Our target was a WHG domain-containing protein from Bifidobacterium. The site was a mostly helical surface, where aromatic and aliphatic side chains lay among charged ones.

Here is the target: MGTGERLLRGDHLRASMDSGRWPRYMASGMGYITFAKTEPHLFSMLFMCDQSRDQRKRMELQLQPIIELIVRQLGMSADTATAFHMHMWIHVHGIASMIVTHYLDWDEQHIVDALSVEFHALSASIANQQGSGGVQ

And here is the 86-residue minibinder we started from: MKLKELLKKYGNFKDFDGYQFSDSMKPVFKILAENIDDKFNDFINLLIERLANVLEKEYKKNPKAKVLKELYDGIDEYLEEVKAAA

Predicted starting complex, target first:
Amino acid sequence: MGTGERLLRGDHLRASMDSGRWPRYMASGMGYITFAKTEPHLFSMLFMCDQSRDQRKRMELQLQPIIELIVRQLGMSADTATAFHMHMWIHVHGIASMIVTHYLDWDEQHIVDALSVEFHALSASIANQQGSGGVQ
Amino acid sequence: MKLKELLKKYGNFKDFDGYQFSDSMKPVFKILAENIDDKFNDFINLLIERLANVLEKEYKKNPKAKVLKELYDGIDEYLEEVKAAA
């Protein structure tokens, strides 16, 4: 039975998001990296090819829901949430790209641990900044 | 027609007006159809945006393939719904 493949393709992604074992934000990063592991050729075609469109317009539409999630669940201003997301996404994309190019050979637990460390480090850094500026 | 229904309609990858998606795209359509109701999932929205890029490029090569324009327009409508829900 293709249980591992099903978990990596759709059932695992849905189970992560639906179960609440991950914050919804972190589940999107796991979905991205899992897609890179299970569909490396599609990932390369879709996410590693530079180009193509009205990037400013589509980035605004694409980012707004995740920024709202960060604002609501992590208590950040919209500008701070945007910076937080960019840092996290660079990290997530780096892992995915390095897996596709065979520099990294991480299993799911290693990926989970790496994302958790980065998430908490960035959250702590942002909390210090907001604490310094936000008490006004 | 809502994007979720368009993904189901065209997800069998039959020839539509002389255009046929590569079978390698089936996982993308499946992932999207199963998860598109979660408008706050950044991976799903990124995947939709990348699909739109692919569709636009393919439409330039195949301007008679109305399936490509229909899917692209459905994506634009979906993304406006995402913005409105935020």

Every structure and every effect on binding you will see was computed, and none was measured. Each mutant was built on the best design so far, which I will call the template.

## E49→V

We began in binder helix 3, where E49 lay against target R58 and Q62. E49→V rendered the binder far more potent in predicted binding. The valine kept both neighbors and added target M59, while binder D42 replaced D38 as the partner of target R24. A small nonpolar side chain probably suited the methionine and the hydrocarbon stem of the arginine. This mutant became the template.

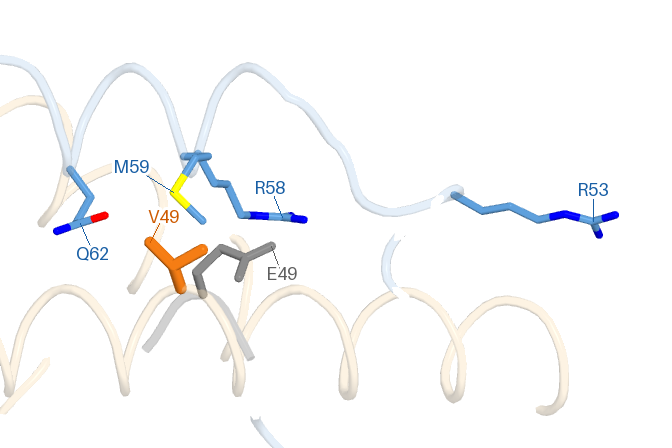
Here is E49→V, with the old side chain in gray, the new one in orange, and target R53, R58, M59 and Q62 in blue. The close-ups each come from a single predicted structure, whose polar contacts are dashed; the description keeps to bonds found in a majority of the models.

## N35→D

In helix 2, binder N35 hydrogen-bonded to target R14. With N35→D, the binder was expected to bind less avidly than the template. You might have anticipated a salt bridge, but the aspartate found no stable partner, and losing the hydrogen bond may explain the drop.

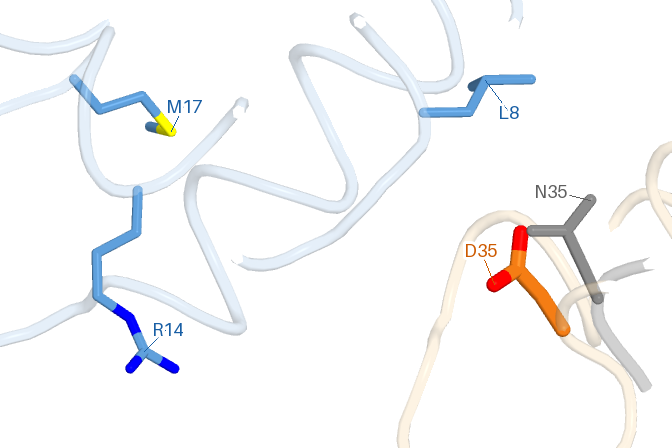
This is N35→D beside target L8, R14 and M17.

## K83→T

Over in helix 4, binder K83 rested on target L61 and Q64. Modelled engagement by the K83→T mutant persisted essentially unchanged. Threonine kept both contacts and hydrogen-bonded to the backbone of target L61, while binder R50 lost its salt bridge to target D54. Perhaps these changes cancelled. The template kept its lysine.

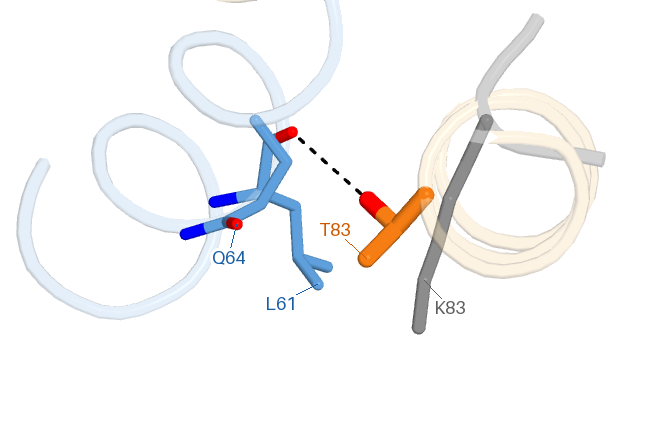
Here K83→T appears with target L61 and Q64.

## V67→A

Binder V67, also in helix 4, had no lasting contact with the target. V67→A was predicted to leave binding about the same. Alanine made no such contact either, presumably why the trimming mattered little, and it was not carried forward.

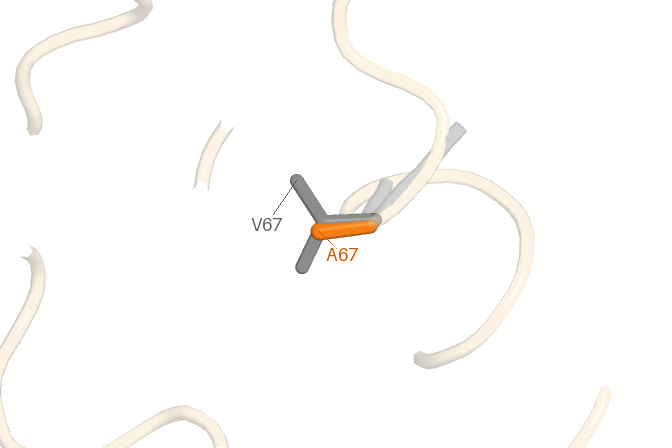
This is V67→A, with no target residue near enough to draw.

## L46→F

Back in helix 3, binder L46 nestled among target Y32, F47, M59, Q62 and W89. With L46→F, computed binding went down. The ring kept the other neighbors but lost target M59, suggesting that a branched leucine fitted this pocket better than a broad, flat ring.

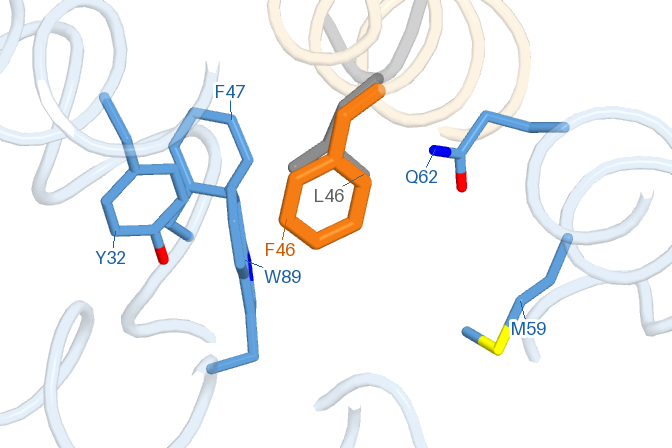
Around L46→F you see target Y32, F47, M59, Q62 and W89.

## F43→G

One helical turn away, binder F43 touched target M17, G31, Y32 and F35. Introduced into the template, F43→G greatly loosened predicted binding. The binder could no longer be placed reliably, so I have no new contacts to describe. Removing the side chain likely left a hydrophobic patch uncovered, and glycine may also have destabilized the helix.

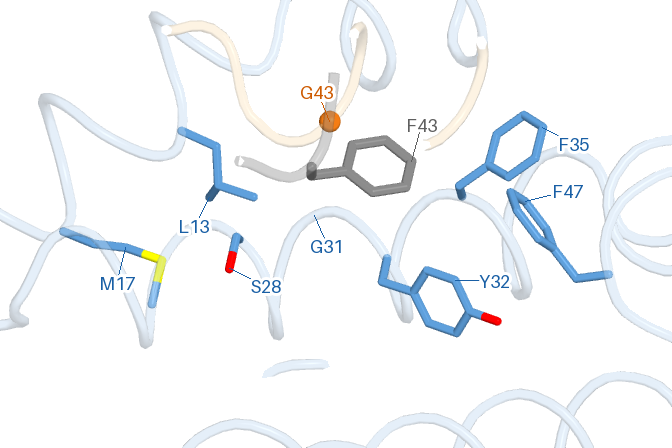
This view shows F43→G with target residues including M17, G31, Y32 and F35.

## F43→I

F43→I replaced that same ring, on that same patch, with a branched aliphatic group. It rendered the binder less potent in the calculations. Isoleucine still touched target G31 and Y32 but lost M17 and F35. Apparently it was too short to span the patch.

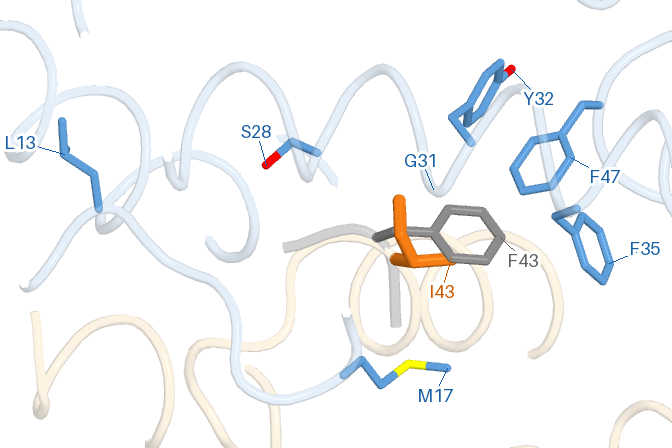
Here F43→I is drawn near target M17, G31, Y32 and F35.

## A52→Q

Further along helix 3, binder A52 sat against target R58. The A52→Q mutant was expected to bind far less avidly than the template. No trustworthy arrangement of the complex emerged, so I can only suggest that the space beside the arginine was too tight for glutamine.

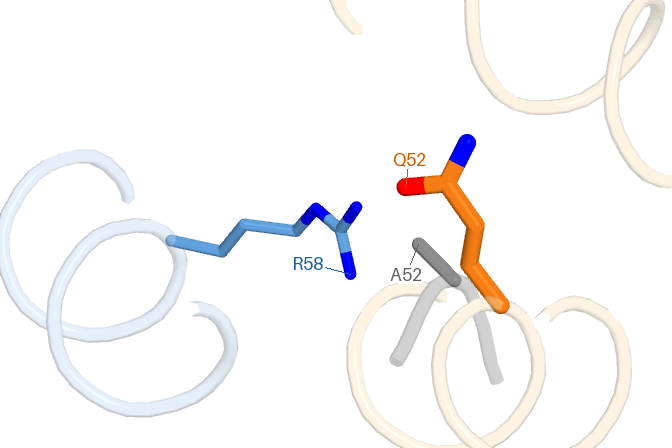
This is A52→Q next to target R58.

## D38→E

Binder D38, in the loop before helix 3, had no persistent target partner in the template. Predicted engagement by the D38→E mutant held roughly steady. The longer side chain formed a salt bridge with target R14, but such pairs can gain little when water competes for both charges. The aspartate stayed.

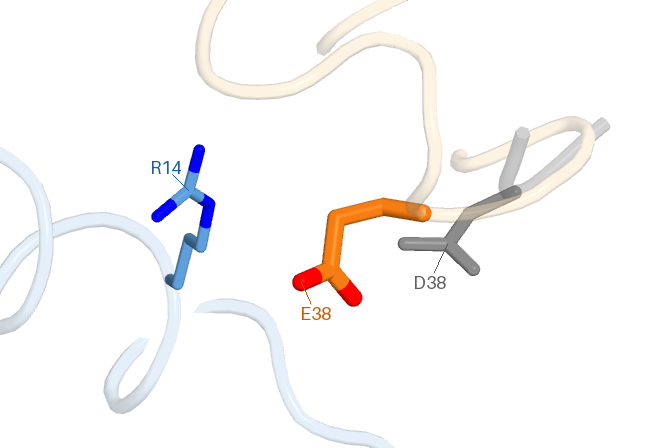
Here you see D38→E and target R14.

## R50→W

Binder R50, in helix 3, leaned on target L46, F47 and Q51, hydrogen-bonded to that glutamine and formed a salt bridge with target D54. R50→W was predicted to weaken binding severely, leaving the binder's placement uncertain. A bulky, neutral ring probably could not replace arginine's combination of a flexible stem and a charged tip.

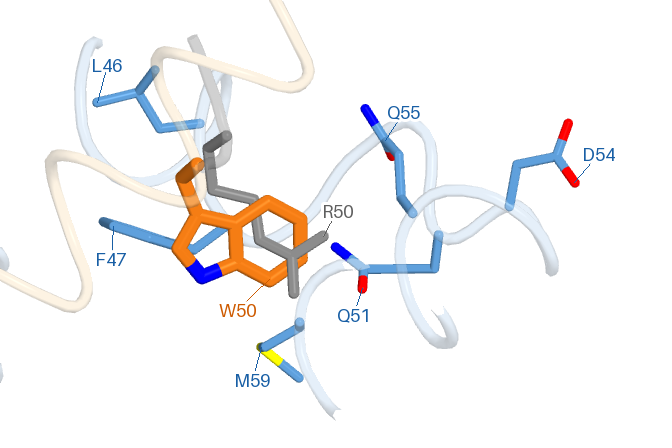
Surrounding R50→W are target L46, F47, Q51, D54, Q55 and M59.

## D76→P

From helix 4, binder D76 formed a salt bridge with target R58. With D76→P, modelled binding fell sharply. Proline held no target contact, and the binder's salt bridges to target R24 and D54 disappeared too. Because proline disrupts helices, the cost may reflect a distorted backbone as well as the missing charge.

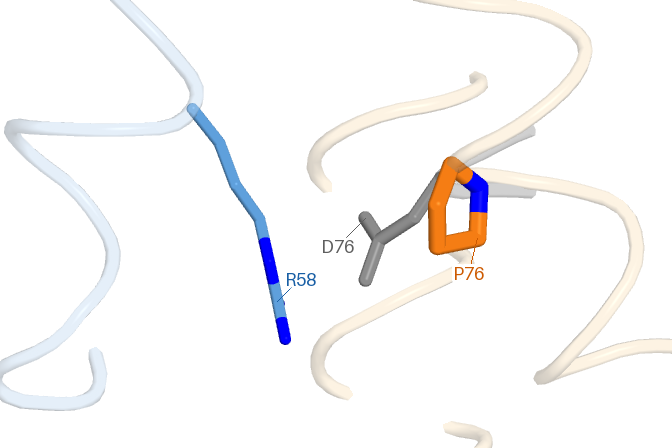
This view shows D76→P with target R58.

## F43→M

We returned to binder F43 and its target neighbors M17, G31, Y32 and F35. Built into the template, F43→M loosened predicted binding. Yet methionine touched all of them and added target F47, although the binder's links to target D54 were lost. A flexible chain may reach the same residues without packing as firmly as a ring.

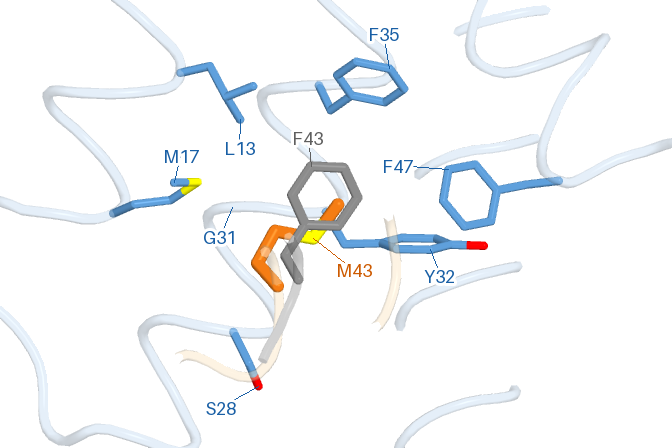
Here F43→M appears among target M17, G31, Y32, F35 and F47.

## F43→W

F43→W put a larger ring on that same patch. By computation, it rendered the binder neither appreciably more nor less potent. Tryptophan preserved the phenylalanine's contacts and added target S28. Taken together, the substitutions here suggested a preference for an aromatic face, with no reward for extra size. Phenylalanine remained in the template.

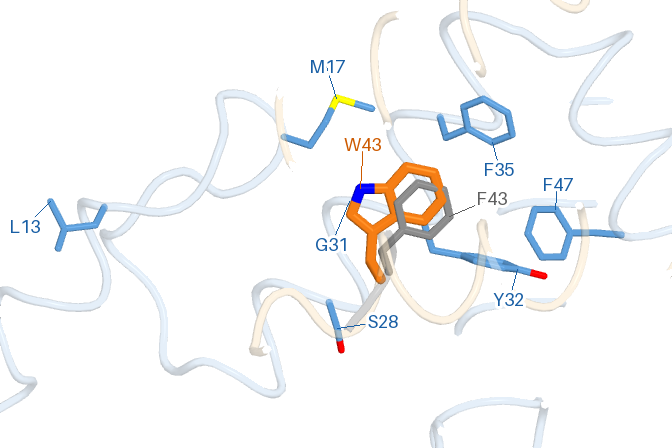
This is F43→W against target M17, S28, G31, Y32 and F35.

## F40→E

In the loop before helix 3, binder F40 lay against target R24. The F40→E mutant was expected to bind more avidly than the template. Glutamate kept that contact and added a salt bridge and a backbone hydrogen bond to the same arginine. It is tempting to credit the charge pair, but this loop may simply have favored a flexible polar residue over a hydrophobic ring. The substitution joined the template.

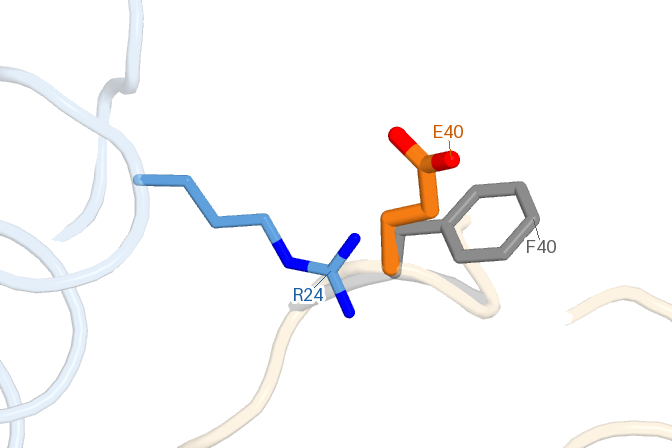
Here is F40→E alongside target R24.

## V82→I

Binder V82, in helix 4, only grazed target P65. Computed engagement by the V82→I mutant remained much the same. Isoleucine brushed target L61 and P65, probably too lightly to matter, and the valine was retained.

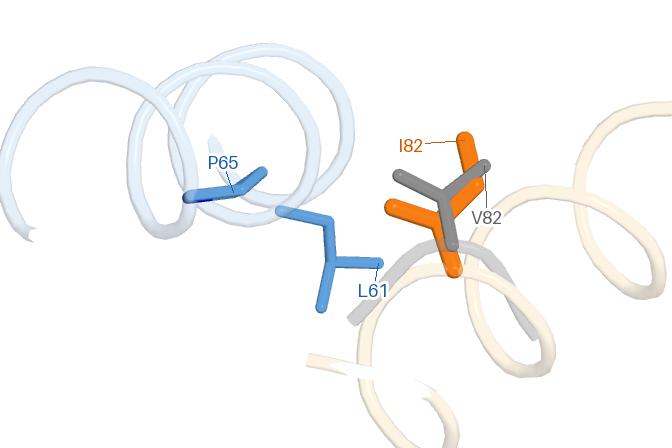
This view shows V82→I with target L61 and P65.

## P27→R

In helix 2, binder P27 rested on target L42. P27→R was predicted to strengthen binding. Arginine kept that contact and formed a salt bridge with target E39, despite approaching the positive charge of target R9. Binder V28 also reached target L46, and binder I31 reached target E39. The new charge pair, better seating of the helix, or both could explain the gain. This mutant became the template.

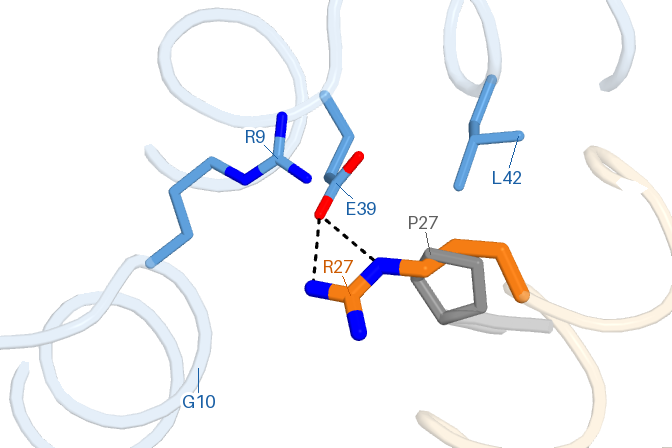
Around P27→R you see target R9, G10, E39 and L42.

## E40→K

Binder E40 still lay against target R24 and formed a salt bridge with it. Engineered into the template, the charge reversal E40→K roughly preserved predicted binding. Lysine scarcely touched the arginine, so the salt bridge seemed dispensable, and the earlier gain here may have come mainly from removing phenylalanine. The template kept glutamate.

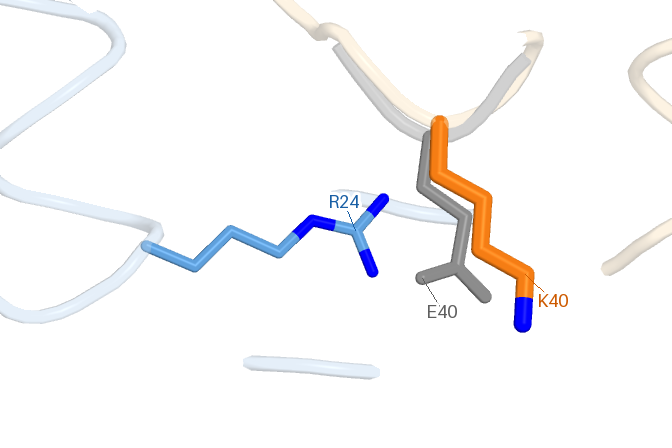
This is E40→K near target R24.

## What the predictions favored

The best design overall carried E49→V, F40→E and P27→R, and was predicted to bind far better than the starting design.

Here is its sequence: MKLKELLKKYGNFKDFDGYQFSDSMKRVFKILAENIDDKENDFINLLIVRLANVLEKEYKKNPKAKVLKELYDGIDEYLEEVKAAA

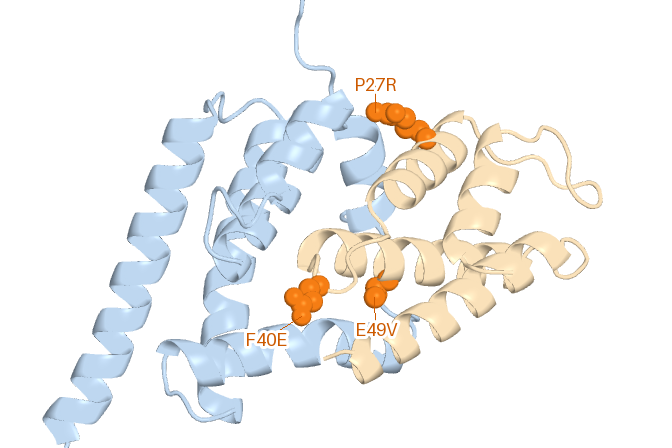
In the whole final complex, the target is pale blue, the binder pale orange, and the side chains that differ from the start are orange spheres.

So what did this target want from a binder? The predictions favored an interface centered on binder helix 3. That meant phenylalanine or tryptophan at 43 over target M17, G31, Y32 and F35, and leucine at 46 against target F47 and W89. It also meant small nonpolar side chains beside target R58, valine at 49 and alanine at 52, and an arginine at 50 stretching from target F47 to D54.

Around that core, they favored binder R27 paired with target E39, binder N35 near target R14, binder D76 paired with target R58, and a polar residue of either charge at binder position 40. Binder positions 38, 67, 82 and 83 tolerated the substitutions tried, without benefit.

They argued against giving up the ring at binder position 43, adding bulk at 46, 50 or 52, and putting aspartate at 35 or proline at 76. And an added salt bridge, however attractive it looked, did not guarantee stronger predicted binding.